The target is an archaeal protein of the YkgJ cysteine cluster family. Its binding site combines hydrophobic loop and helix residues with exposed backbone and a border of charged side chains.

Target sequence: MLSKKEIQKKLEKIYAKIPNFECKHCHECEGPIIWFKPEEIMIRDYLEKNNMQYIKWTKEEFQKNKNKCPYLKNDRCSIYPVRPIVCRLQGTTEDLPCKHNKKILLTKKQVDEIKKEYEQLLREVDGIGVIYSTKKYQ

Starting 83-residue minibinder: MSLLEKLREIMERMPDFRHQREFILDILELKFENSDDESIDVLDTLESIVSELEDYYEDQDEEIREELRELREEIEEERRRRQ

Initially, the binder's second helix supplies most of the contacts, running from target Pro32 and Ile34 to the target helix that carries Lys115 and Glu119. All structures and effects here are computed predictions, with nothing measured in a lab. Each mutant is made from the best design so far, called the parent sequence.

The first mutation is Asp59Ala, and predicted binding worsens. In a binder loop, Asp59 only grazes target Lys59, and alanine makes no lasting contact. Elsewhere, one hydrogen bond disappears and a salt bridge forms, so the contacts offer no clear explanation.

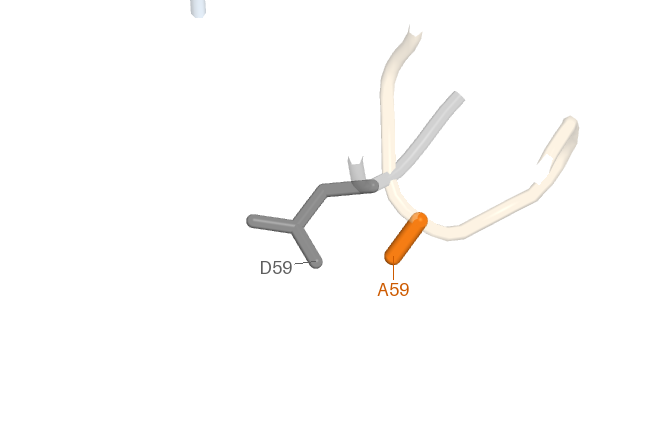
Asp59Ala, with the old binder laid onto the new pose, the old side chain gray and the new one orange; target residues, blue in close-ups, are too distant to be drawn. These views use one predicted model apiece and draw its polar contacts as dashes; the text follows the consensus of the predictions, so the two can differ.

The binder bearing Gln20Phe is predicted to fall far short of the parent sequence. From the second helix, Gln20 hydrogen-bonds to the backbone of target Pro32 and Ile34. Phenylalanine rests against target Val86 and Gln90 but cannot make those bonds, probably leaving the backbone without a polar partner.

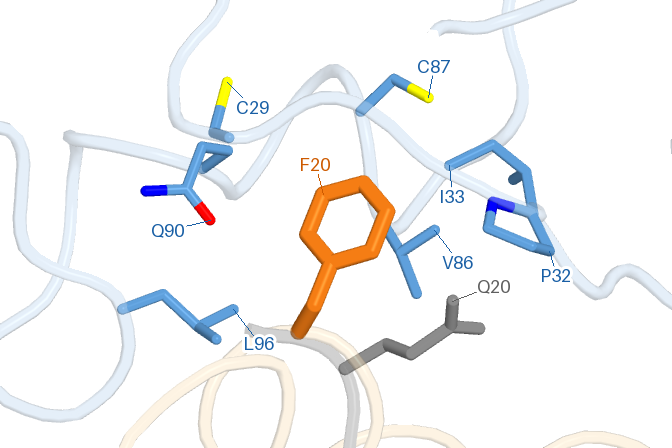
Gln20Phe among target residues including Pro32, Ile33, Val86 and Gln90.

Versus the parent sequence, the Glu52Lys mutant is predicted to be the stronger binder. This third-helix position trades a hydrogen bond to target Ser133 for packing against target Ile34 and a bond to the backbone of target Trp35, which suits lysine's long stem and polar tip. The pose also shifts, bringing binder Ile24 and Leu28 onto target Phe36. The mutation is kept.

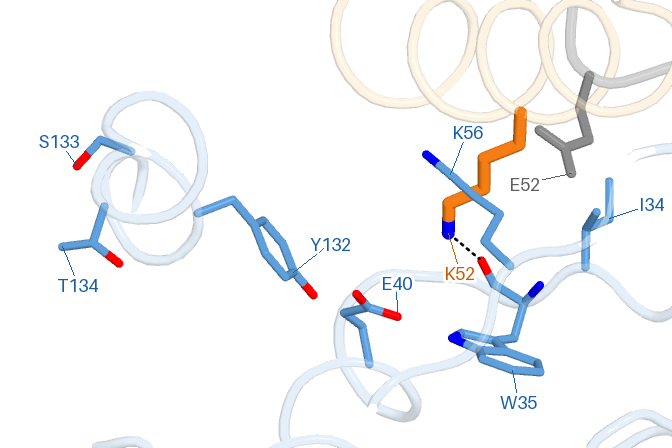
Glu52Lys with nearby target residues, including Ile34, Trp35 and Ser133.

Asp16Glu modifies the binder next, and its computed affinity rises. The loop residue keeps its salt bridge to target Lys59 and now also touches target Pro32. The extra methylene plausibly gives it the reach to do both. Glu16 joins the parent sequence.

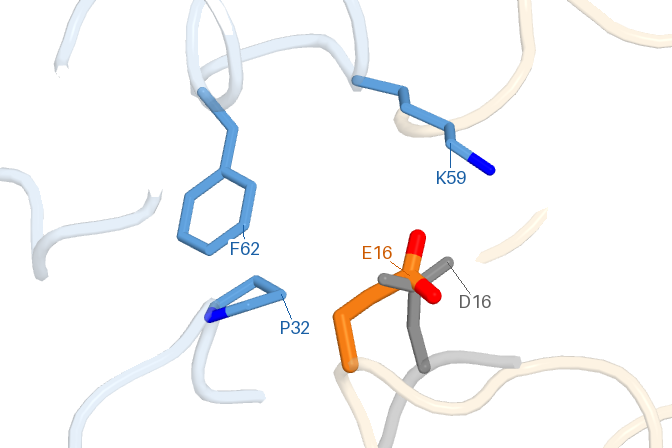
Asp16Glu beside target Pro32, Lys59 and Phe62.

Predicted binding strength for Leu30Arg/Lys31Leu is higher than for the parent sequence. In the second helix, Arg30 retains leucine's contacts with target Lys115 and Glu119 and adds a salt bridge to target Asp112. Leu31 gives up lysine's bridge to target Asp126 but nestles against target Leu122, Arg123 and Ile128, while binder Asn34 gains a backbone hydrogen bond with target Ile131. Either mutation could be responsible, and both are carried forward.

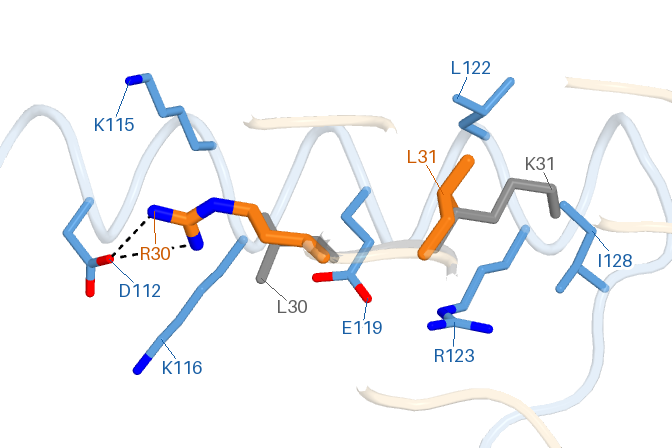
Leu30Arg/Lys31Leu facing target residues including Asp112, Leu122, Arg123 and Ile128.

With Glu16Trp, predicted binding worsens sharply. Glutamate's contacts with target Pro32 and Lys59 give way to packing against target Asn67, and the pose moves. A bulky, neutral ring apparently cannot replace an acid paired with lysine.

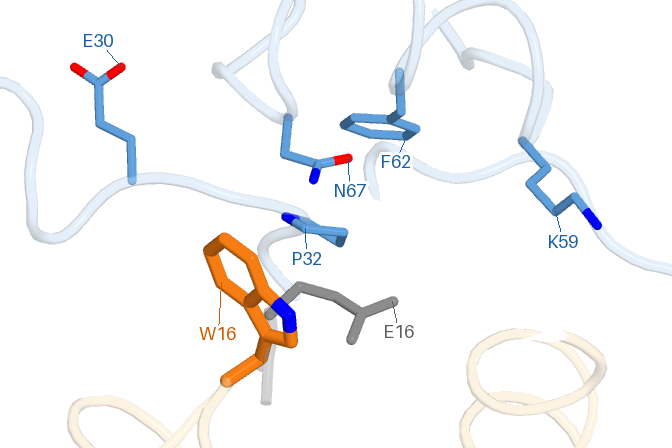
Glu16Trp with target Glu30, Pro32, Lys59, Phe62 and Asn67.

The binder bearing Tyr57Asp greatly underperforms the parent sequence in the prediction. Tyr57, in the third helix, lies against target Lys59, whereas aspartate finds no stable partner despite its complementary charge. The pose shifts and binder Glu16 loses its salt bridge, suggesting that the ring helps organize this region.

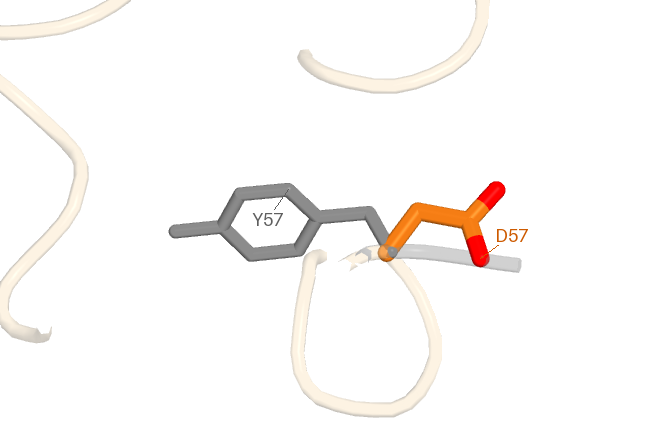
Tyr57Asp, with the old binder laid onto the new pose and no target residue near enough to draw.

Compared with the parent sequence, Tyr56Val is expected to be a much weaker binder. Valine preserves the backbone hydrogen bond with target Lys59 and the packing against target Lys59 and Phe62, but loses tyrosine's contacts with target Pro32 and Thr58. It is probably too short to span this patch.

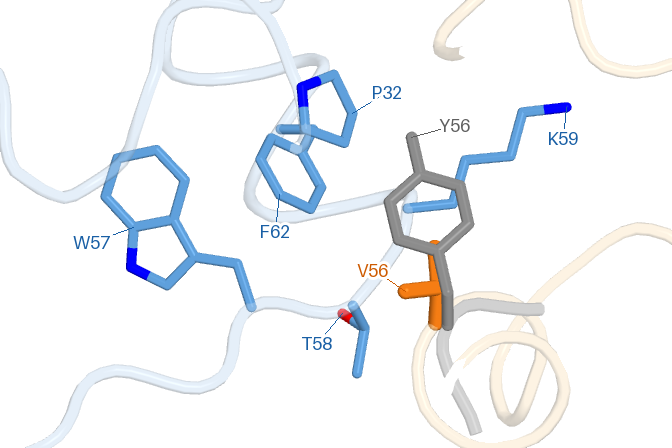
Tyr56Val against target Pro32, Trp57, Thr58, Lys59 and Phe62.

When the binder is modified by Asp41Tyr/Asp61Tyr, its modelled affinity falls steeply. Position 41, in the third helix, moves from target Gly127 and Ile128 to target Asp126. Loop position 61 loses its salt bridge to target Lys59 and gains nothing in return. Both rings may fit poorly, but their effects cannot be separated.

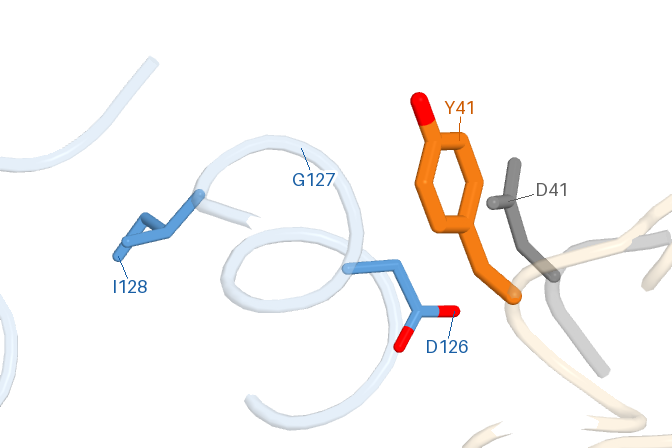
Asp41Tyr beside target Asp126, Gly127 and Ile128.

Computed binding strength for Asp59Asn is about level with the parent sequence, which stays unchanged. By now, binder Asp59 hydrogen-bonds to target Thr58 and the backbone of target Glu60, while asparagine holds no persistent contact. Relief of repulsion from that glutamate may offset the lost bonds. Since alanine fared worse earlier, a short polar side chain may also suit the loop itself.

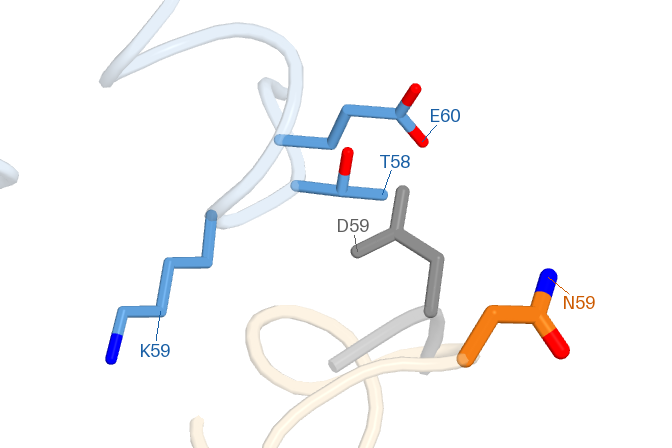
Asp59Asn near target Thr58, Lys59 and Glu60.

For Arg30Leu/Leu31Ile, the predicted consequence is weaker binding. Restoring Leu30 removes the salt bridge to target Asp112. Ile31 touches target Glu119 and Leu122 but misses target Arg123 and Ile128, perhaps because it branches closer to the backbone. Either loss could explain the decline.

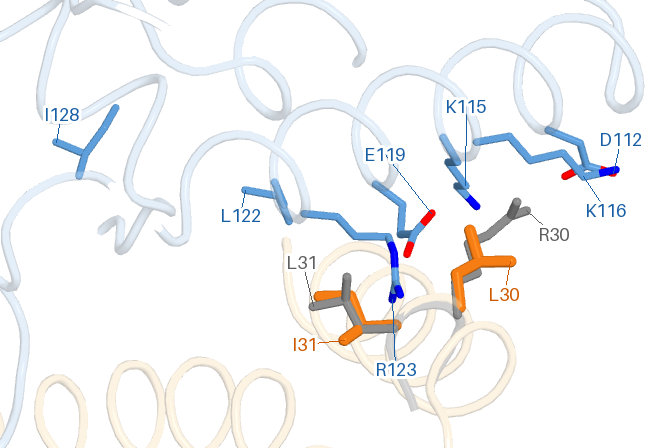
Arg30Leu/Leu31Ile with target residues including Asp112, Glu119, Leu122 and Ile128.

The binder bearing Asp41Val/Gln60Ala is predicted to underperform the parent sequence. Like tyrosine before it, Val41 leaves target Gly127 and Ile128 for target Asp126. In the binder loop, Ala60 still touches target Lys59 but lacks glutamine's hydrogen bond to target Gln63. Two polar groups go at once, so neither can be singled out.

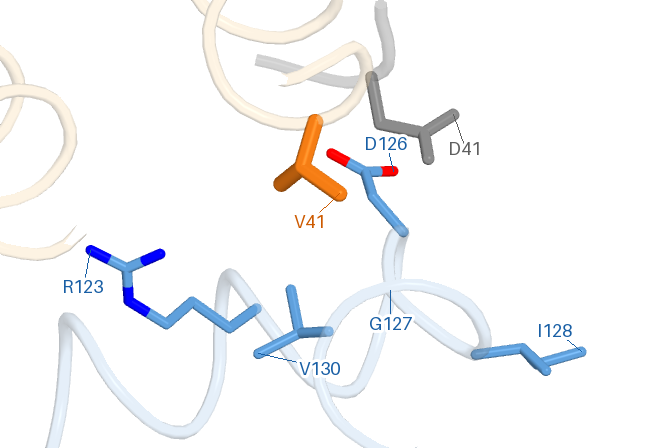
Asp41Val with target Arg123, Asp126, Gly127, Ile128 and Val130.

Versus the parent sequence, the Gln20Lys/Tyr57Phe mutant is modelled as the weaker binder. Lys20 hydrogen-bonds to target Gln90 and the backbone of target Cys29, abandoning glutamine's bonds to target Pro32 and Ile34. Phe57 preserves the packing against target Lys59. That makes position 20 the likelier cause, although neither mutation is tested alone.

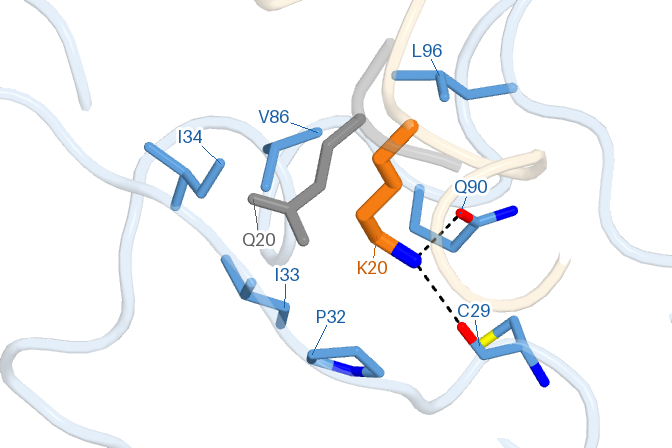
Gln20Lys among target residues including Cys29, Pro32, Ile34 and Gln90.

Asp59Gly/Gln60Ala alters two neighbouring binder loop residues, and predicted affinity falls. Their hydrogen bonds to target Thr58, Glu60 and Gln63 disappear. Because Asn59 also lost its contacts at no evident cost, glycine's flexibility or the missing glutamine bond is the more plausible explanation.

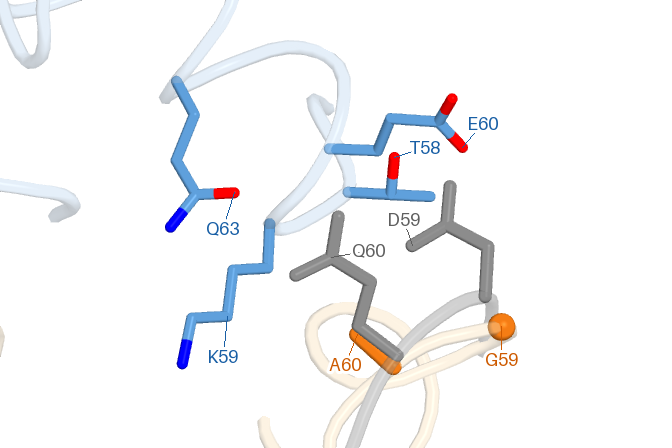
Asp59Gly/Gln60Ala beside target Thr58, Lys59, Glu60 and Gln63.

Expected binding strength for Asp55His roughly matches that of the parent sequence. This third-helix residue stays against target Lys56, exchanging a salt bridge for a hydrogen bond to its backbone. The trade appears even, and Asp55 is retained.

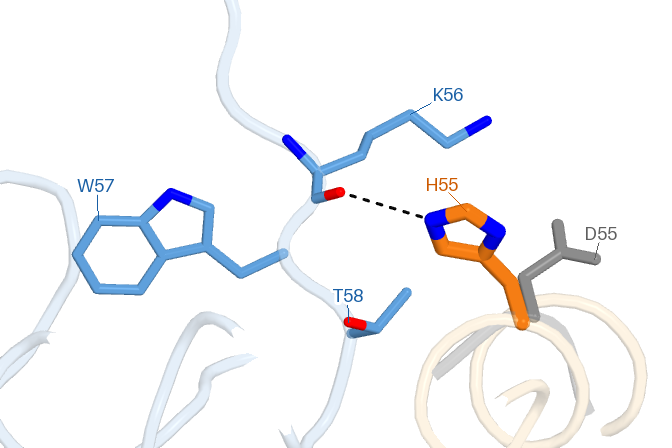
Asp55His next to target Lys56, Trp57 and Thr58.

In the case of Leu28Asp, predicted binding becomes far worse. Leu28, in the second helix, sits against target Phe36, which aspartate hardly reaches. Losing hydrophobic contact and placing a charge beside an aromatic ring are both likely to be costly.

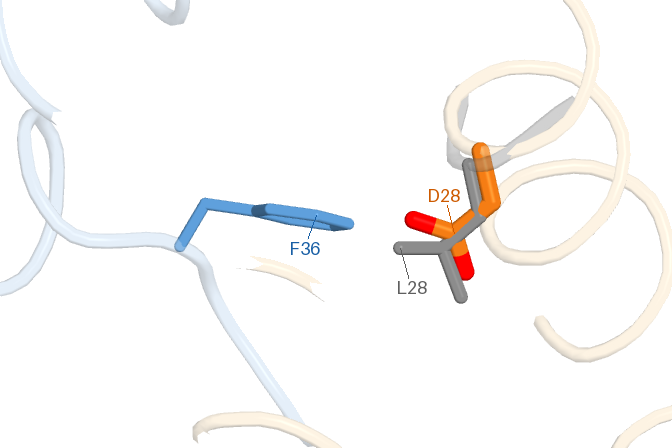
Leu28Asp beside target Phe36.

The binder bearing Phe23Tyr/Glu58Ile trails the parent sequence in predicted binding. Tyr23 keeps phenylalanine's contacts with target Ile85, Leu89 and Lys115 but loses target Val86 and Tyr118. In the binder loop, Ile58 settles against target Thr58, which glutamate only brushed. The added hydroxyl may suit the largely hydrophobic pocket poorly, though the paired change leaves this uncertain.

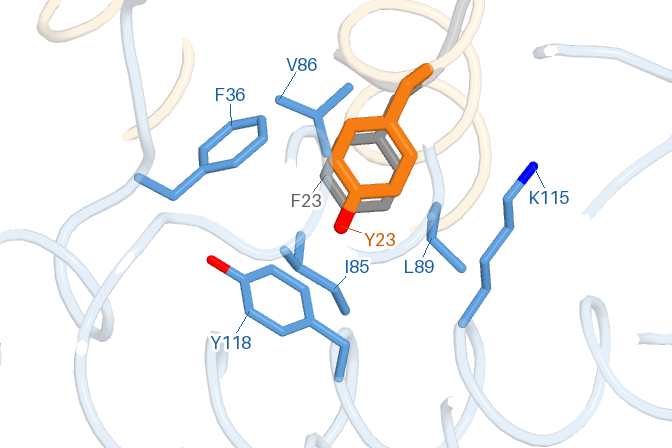
Phe23Tyr among target Phe36, Ile85, Val86, Leu89, Lys115 and Tyr118.

Relative to the parent sequence, Asn34Arg/Asp59Gly is predicted to bind more weakly. Binder Arg34 forms a salt bridge with target Glu119, but approaches the like-charged target Arg123 and loses the backbone bond with target Ile131. Gly59 again lacks aspartate's contacts. The new bridge apparently does not cover the combined costs.

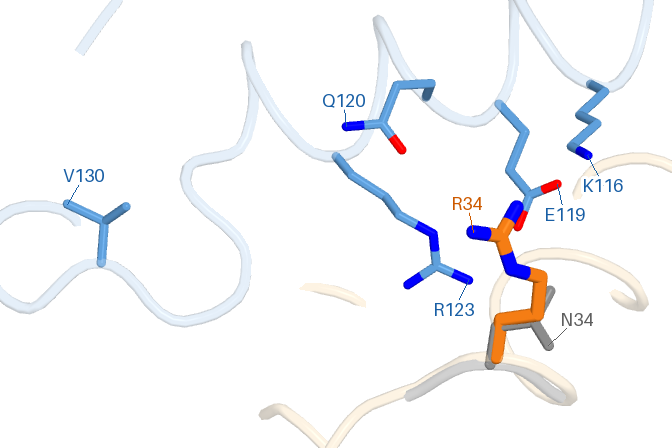
Asn34Arg with target Lys116, Glu119, Gln120, Arg123 and Val130.

The best design overall carries Asp16Glu/Leu30Arg/Lys31Leu/Glu52Lys. It is predicted to bind far better than the starting design, and its interface is modelled with confidence.

Final sequence: MSLLEKLREIMERMPEFRHQREFILDILERLFENSDDESIDVLDTLESIVSKLEDYYEDQDEEIREELRELREEIEEERRRRQ

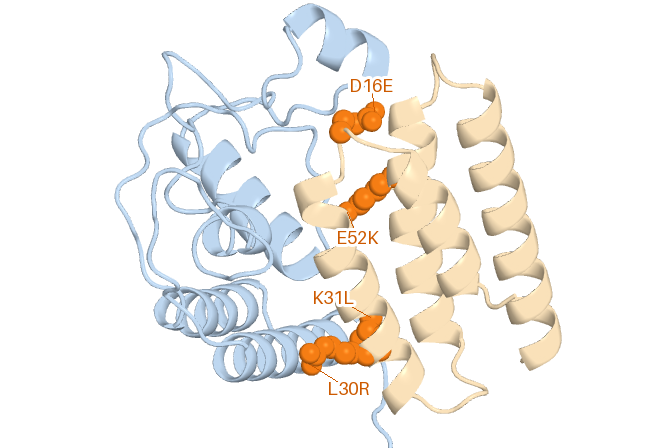
The whole final complex, with the target pale blue, the binder pale orange and side chains that differ from the start as orange spheres.

Against this target, the predictions favor a hydrophobic face on the binder's second helix. Phe23 fills the pocket around target Val86 and Tyr118, Leu28 covers target Phe36, and Leu31 reaches target Leu122 and Ile128. Exposed target backbone calls for polar partners: binder Gln20 for target Pro32 and Ile34, and binder Lys52 for target Trp35. Around target Lys59, the favored binder residues are Glu16 and the aromatic Tyr56 and Tyr57. Evidence from paired mutations also supports binder Arg30 opposite target Asp112, along with keeping binder Asn34, Asp41, Gln60 and Asp61. The preferences at binder positions 23 and 31 likewise rest on paired changes.

The predictions disfavor bulky rings at binder positions 16 and 20, small replacements for the tyrosines at 56 and 57, and an acid at 28. Histidine at 55 and asparagine at 59 are tolerated without gain. A new contact is not enough by itself, since several mutants gain one and still have lower predicted affinity.